Refining a nanobody against the repressor ComR

The starting design is a nanobody that lies across a mostly helical face of ComR, an HTH-type transcriptional repressor from Cyanophyceae, with all three CDRs touching it. Structures and binding effects here all come from computation, and none has been measured. Numbering runs sequentially along each chain, with no antibody scheme.

Target: MSKTGRPREFSVDAALDKAVEVFYVKGYEAATLDDLTAAMGIQRPSLYSAFGNKETLFLRAIERYRESYVRSAQATLSEEANGKKAMERFLAQTAECHIKSNGLGCLIVNSSVDCQVLQASICDRIRQIHTQNEEMIYRRLERAVADGDLTRKTDIRGLAQFYNGVIQGMAVLARGQNSLDAVRSMAVFAMKAWPDS

Starting nanobody: EVQLVESGGGTVQPGGSLRLSCEVSGTISGLLIYGWDRQAPGKQRELVATILSEGNTRYADSVKGRFAISRDKDKNTVYLEMNNLKPEDTAVYYCDVFRIGGPGFGGPISWGQGTQVTVSS

Here is the predicted structure of the unmutated complex.
Amino acid sequence: MSKTGRPREFSVDAALDKAVEVFYVKGYEAATLDDLTAAMGIQRPSLYSAFGNKETLFLRAIERYRESYVRSAQATLSEEANGKKAMERFLAQTAECHIKSNGLGCLIVNSSVDCQVLQASICDRIRQIHTQNEEMIYRRLERAVADGDLTRKTDIRGLAQFYNGVIQGMAVLARGQNSLDAVRSMAVFAMKAWPDS
Amino acid sequence: EVQLVESGGGTVQPGGSLRLSCEVSGTISGLLIYGWDRQAPGKQRELVATILSEGNTRYADSVKGRFAISRDKDKNTVYLEMNNLKPEDTAVYYCDVFRIGGPGFGGPISWGQGTQVTVSS
């Protein structure tokens, strides 16, 4: 029985998930504290007590959002033994996520286009996440070299940067289009950069 | 681990209505998108409607104003209310659930088996 002075009135993780959806749909600036408290099912004092302020809440929401996909993304890249097929699957699954969300894009990428008006702490974390995504791709390309799927002369840093740019561009494209077929097309054409020799 | 069971399909005259249900069983955590897709004979599978965990909905242009997606969190059930049905709506309708995520997110957590909707002219 838990009785450590005050009973928990809400699940922090459940409330955070609801905040992520508000930020995902509205963006940081347009999401009001009234929007957030209503969605989270808590009052402003509880929000401040558990999460600090809107900025710190948003930083936690970004982390929660990234946590929701990072393991699956790593699994997608690692499970397919052939490096080219691993990247094809990774890009195809990225496209399908955008199609399923019907063009809402990616919380991280959506936020990065607003960095001239967001606090430095938020933008520094967004930059770190983009770097982490590049490194995840880079490590898969290192394995592809070790496995013989790419030659040792391949510029795998440049290729990782390219594919990291492609996934960001897919999110931007998804938000800007009436038809999401273009997102699938981008995934397919990006694989022409994979060096077959 | 997660199972989706569709029901409510059938045959209806043009202008009629149907309500599809999708019961979700098993443990699901995280940020979720629930949806209905459909596939008509000889055509590609297409998105019909989606609903995010907190109720934000999106619809294909071909069904806007006629179809409504909703979710009962207590019953863990997703509904598709289909009104003013047309022969073009004839298809197998599939329920699915995806995690909201970024790059490389795998396919749906689960698919249903599909339920046939036939609009006979």

In CDR1, L31 rests on target D17 and V20. CDR2 gathers around target E21, with hydrogen bonds from N56 and the backbones of S53 and E54. The binder's D37 and D96 form salt bridges with target K100, which F98 also touches. The rest of CDR3 reaches toward target Y65, Y69 and F90. Each round alters the working design, the best so far.

Round 1 tries I100L/G104A, which is predicted to weaken binding. L100 keeps target Y24 but loses Y65. A104 touches target F90, yet the glycine's backbone hydrogen bonds to target T76 and T94 are gone, perhaps because a methyl group restricts the turn. The starting design stays.

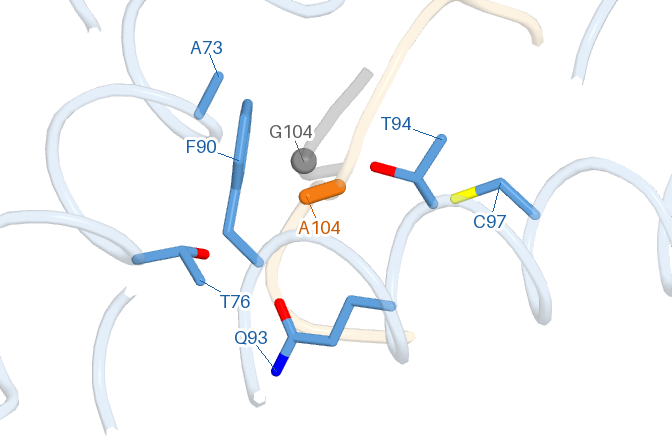
G104A near target T76, F90 and T94, with the old side chain gray, the new one orange and target residues blue. Throughout, dashed lines are the polar contacts of just the one model drawn; the text goes by what most predictions agree on, which may be fewer bonds.

In round 2, G30H/F105Y leaves predicted binding about the same and is not kept. H30 gains contact with target D17 and R64, while Y105 only grazes target Y69 and C97, where the phenylalanine packed. Gain and loss may cancel.

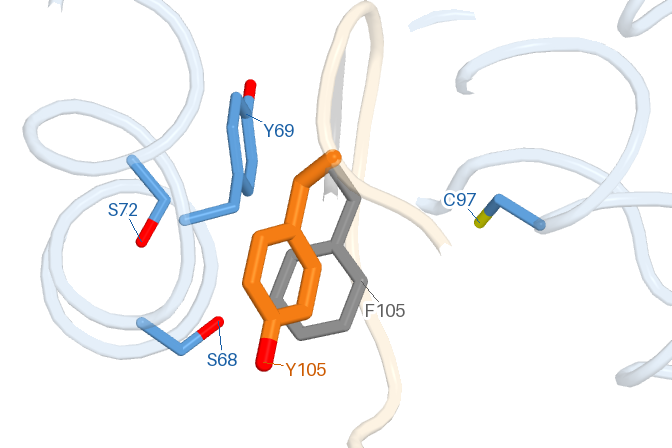
F105Y beside target Y69, S72 and C97.

D96F/P103F, in round 3, is predicted to strengthen binding and becomes the working design. The nanobody shifts, and F103 reaches beyond the proline's contacts to target I108, V109, I129 and N133, a largely hydrophobic pocket that should suit a ring. F96 trades its salt bridge for packing against target K100. The pocket is the more tempting explanation, but neither replacement is tested alone.

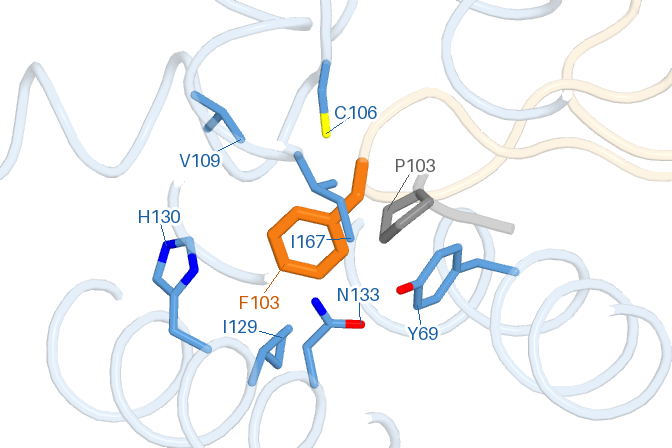
P103F among target Y69, V109, I129 and N133, with the old binder laid onto the new pose.

Round 4 brings G102I/G107S, a poorer predicted binder, which is set aside. I102 packs against target Y65 and L107 and forms a backbone hydrogen bond with the latter, while S107 hardly touches anything. Elsewhere L31 loses target V20 and L52 loses target Y24, so the cost may lie in how the other loops sit.

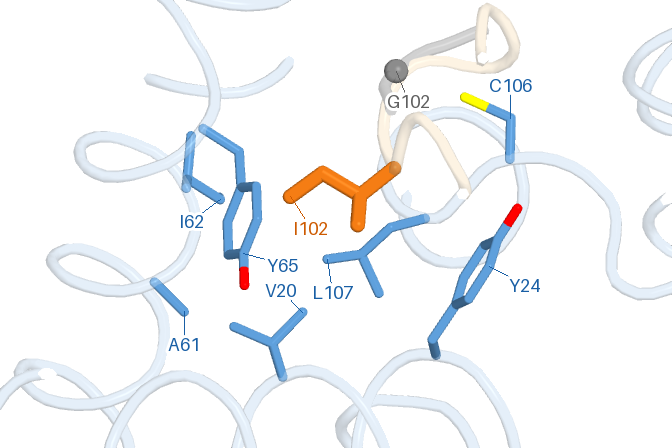
G102I near target Y24, Y65 and L107.

Round 5, I51Q/F98D, is predicted to weaken binding and is dropped. Position 51 has little contact either way. F98 lay against target C97 and K100, whereas the aspartate scarcely reaches the lysine, and D37 loses its salt bridge too. An opposite charge seems no substitute for the ring's packing.

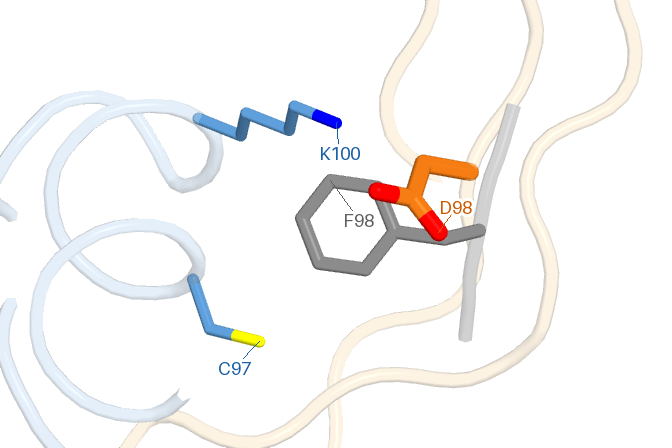
F98D beside target C97 and K100.

With G101P/F105Y, round 6 gives a better predicted binder, and both replacements are carried forward. The pose shifts again. P101 gives up a backbone hydrogen bond to target Y65 and packs on target H98. Y105 settles among target A73, F90, N133, M136 and I167, hydrogen-bonding to the backbone of target Y69 and V70. The same tyrosine made little contact in round 2, so its fit probably depends on the surrounding loop, which proline may stiffen.

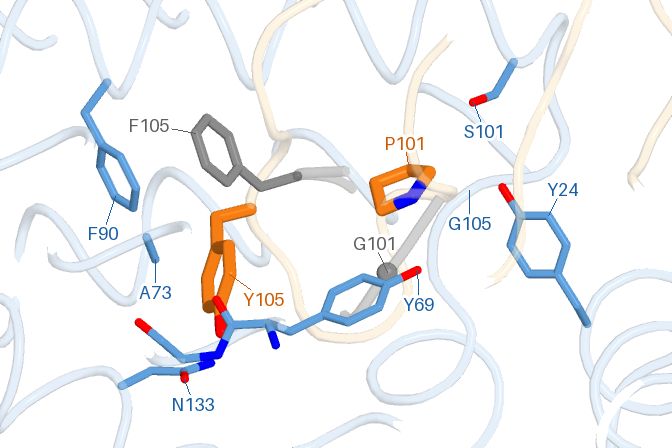
F105Y and G101P with target Y24, Y69, V70, F90 and N133.

Round 7 restores two starting residues with P101G/F103P and is predicted to weaken binding greatly. F103 had been lodged among target I62, Y65, R66, Y69, I108 and I129; the proline leaves that pocket, and G101 loses target H98. The nanobody moves, apparently short of an anchor, and the working design is unchanged.

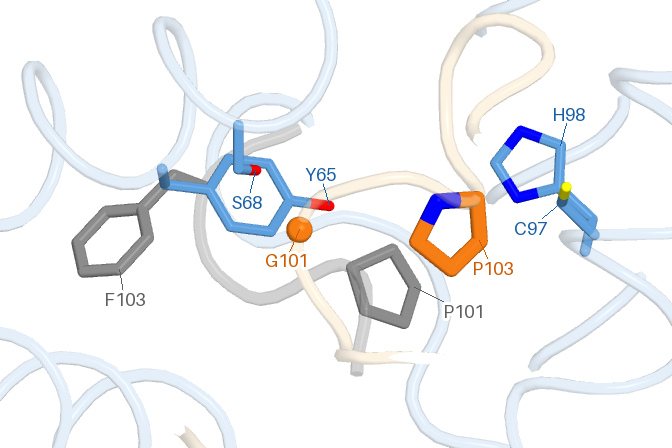
F103P and P101G near target Y65, S68 and H98, with the old binder laid onto the new pose.

F98W/F103L in round 8 is a much poorer predicted binder and is discarded. W98 keeps target C97 and K100. In a shifted pose, L103 touches target Y69, N133 and I167 but misses most of the phenylalanine's partners. Hydrophobicity alone may not suffice there, though the bulkier tryptophan could share the blame.

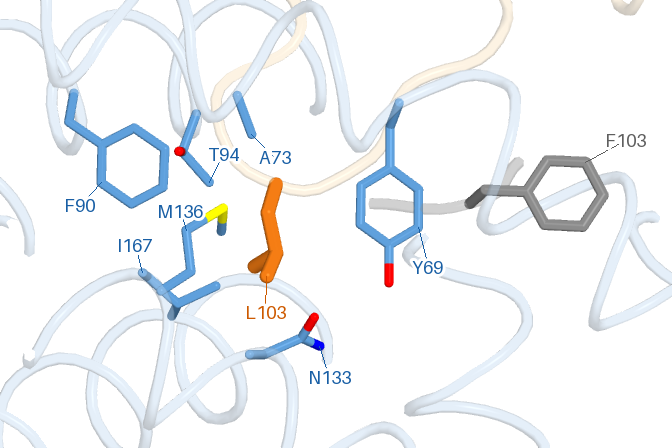
F103L among target Y69, N133 and I167, with the old binder laid onto the new pose.

Round 9 combines G30H/G102I, with no clear change in predicted binding, so the working design stays. H30 only brushes target Y65. I102 adds packing on target Y24, Y65, Y69 and L107, but L52 and R58 lose target L104, and R58 its hydrogen bond to target N102, possibly offsetting the gain.

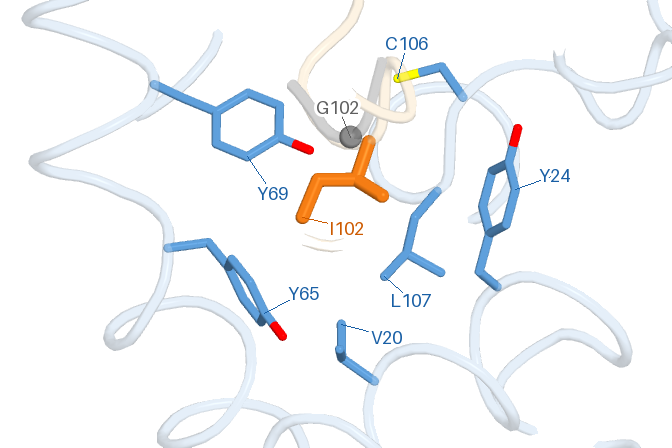
G102I among target Y24, Y65, Y69 and L107.

In round 10, S53K/F98Q is predicted to weaken binding sharply and is rejected. K53 forms a salt bridge with target E21 in place of the serine's backbone hydrogen bond, but also approaches the like charge of target K18. Q98 largely loses target C97 and K100, much as aspartate did, and the pose shifts.

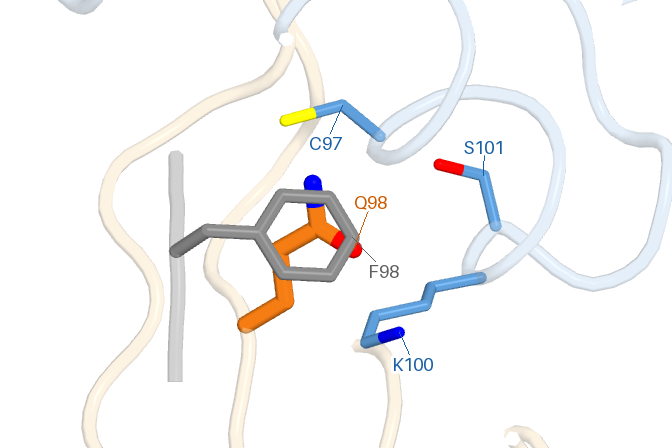
F98Q near target C97, K100 and S101.

Round 11 tests L31M/N56K, a poorer predicted binder that is not adopted. L31 packed on target V20 and Y65, while methionine finds no stable contact. K56 loses the asparagine's hydrogen bonds to target E21 and forms no salt bridge in return. Either loss could account for the result.

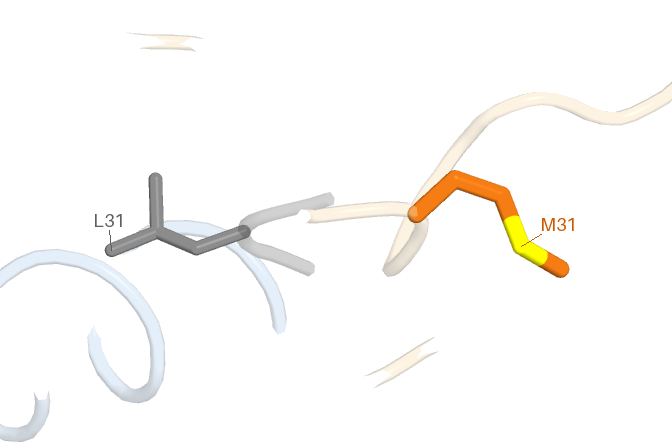
L31M, with the old binder laid onto the new pose and no target residue close enough to draw.

I33V/F103R, in round 12, is predicted to weaken binding severely and goes no further. V33 retains target S101 and adds N102. With the nanobody displaced, R103 lies outside the pocket, near the positive charge of target R64. Burying an arginine among the phenylalanine's mostly nonpolar partners would presumably be costly.

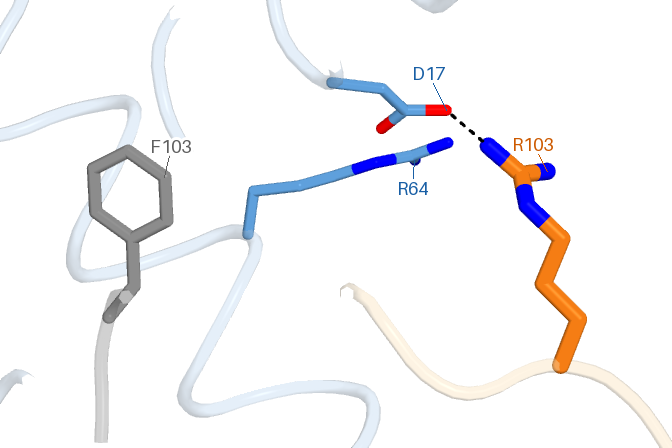
F103R near target D17 and R64, with the old binder laid onto the new pose.

Round 13, N56Y/F96W, yields a far poorer predicted binder and is dropped. W96 still packs on target K100, but Y56 leaves target E21 and V25 for L104. The pose changes and neighbouring CDR2 residues lose contacts with target E21 and K18, suggesting that the small amide helps seat this loop.

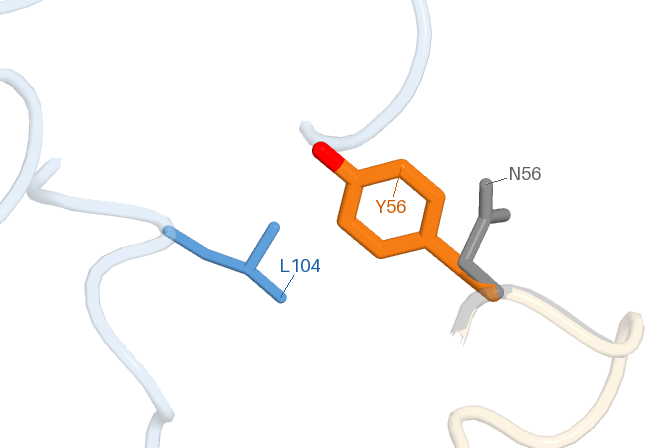
N56Y beside target L104, with the old binder laid onto the new pose.

For round 14, G104Y/Y105D is predicted to weaken binding greatly, and the working design stands. Y104 exchanges the glycine's backbone hydrogen bond to target H98 for contact with target S72. D105 abandons the tyrosine's site around target F90, M136 and I167, which is an unlikely home for a carboxylate, and the nanobody shifts.

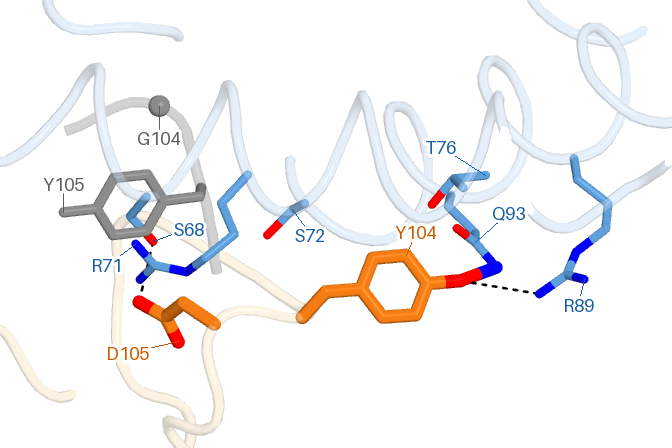
Y105D and G104Y near target S68, S72 and Q93, with the old binder laid onto the new pose.

Round 15 introduces N56I/R99P, again a much poorer predicted binder, and is discarded. I56 keeps target V25, but its side chain cannot hydrogen-bond to target E21. R99 packed on target Y69 and hydrogen-bonded to target S72, and proline does neither. Two loops thus lose polar attachments at once.

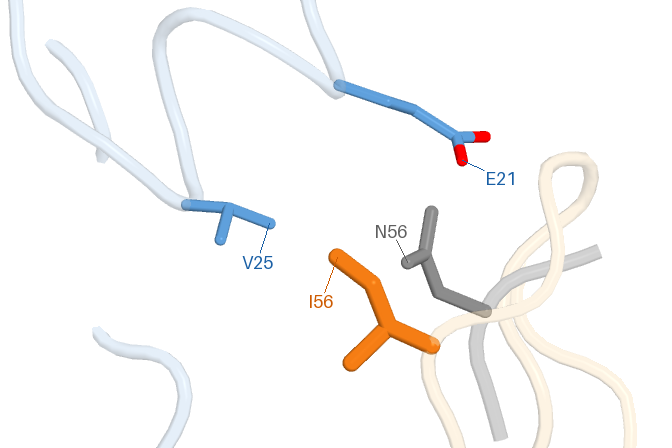
N56I beside target E21 and V25.

In round 16, L31Y/G104L is predicted to weaken binding substantially and is not kept. As the pose shifts, Y31 moves from target V20 and Y65 to E21 and V25. L104 loses the hydrogen bond to target H98 and meets target Y69, N133 and I167, formerly partners of Y105, so it may be disrupting the loop's fit.

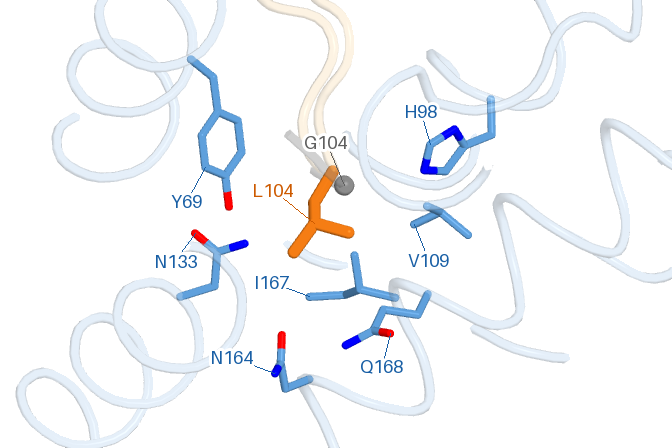
G104L among target Y69, N133 and I167, with the old binder laid onto the new pose.

Round 17 repeats G102I/G107S, which is now predicted to strengthen binding and is kept. I102 packs on target Y65, Y69 and L107 while preserving the backbone hydrogen bond to target I108. R99 gains a hydrogen bond to target S68 and T50 one to target N102, although CDR2 loses some contact with target E21. Unlike in round 4, P101 and Y105 are present and may position the isoleucine better. S107 makes only glancing contacts, which leave its role unexplained.

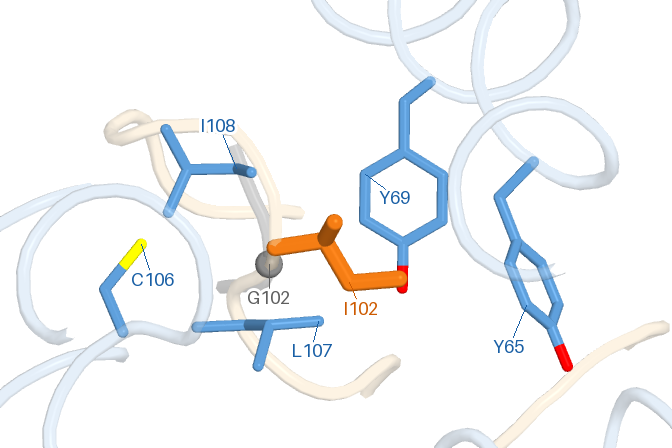
G102I among target Y65, Y69, L107 and I108.

This is the best design of the run. It carries D96F/G101P/G102I/P103F/F105Y/G107S, all in CDR3, and is a far better predicted binder than the start, with a confidently modelled interface.

Final nanobody: EVQLVESGGGTVQPGGSLRLSCEVSGTISGLLIYGWDRQAPGKQRELVATILSEGNTRYADSVKGRFAISRDKDKNTVYLEMNNLKPEDTAVYYCFVFRIPIFGYGSPISWGQGTQVTVSS

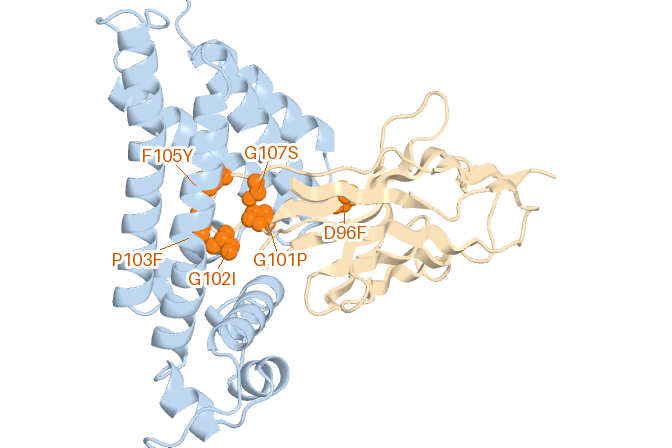
The final complex, with the target pale blue, the binder pale orange and side chains that differ from the start as orange spheres.

Since replacements came in pairs, individual preferences remain inferences. The predictions favor a CDR3 with two aromatic anchors: F103 against target Y65, R66, Y69 and I129, and Y105 against target A73, F90 and M136. They favor proline at 101, glycine at 104 and, once that loop is in place, isoleucine at 102 against target Y65 and L107. Target K100 seems best met by F96 and F98 along its hydrocarbon stem and D37 at its charge. The binder's L31 on target V20, N56 on target E21 and R99 on target S68 and Y69 are worth keeping. The predictions disfavor charged residues at either anchor, smaller side chains at 103, polar ones at 98, any tested side chain at 104, and replacements at 56 that give up the hydrogen bond to target E21.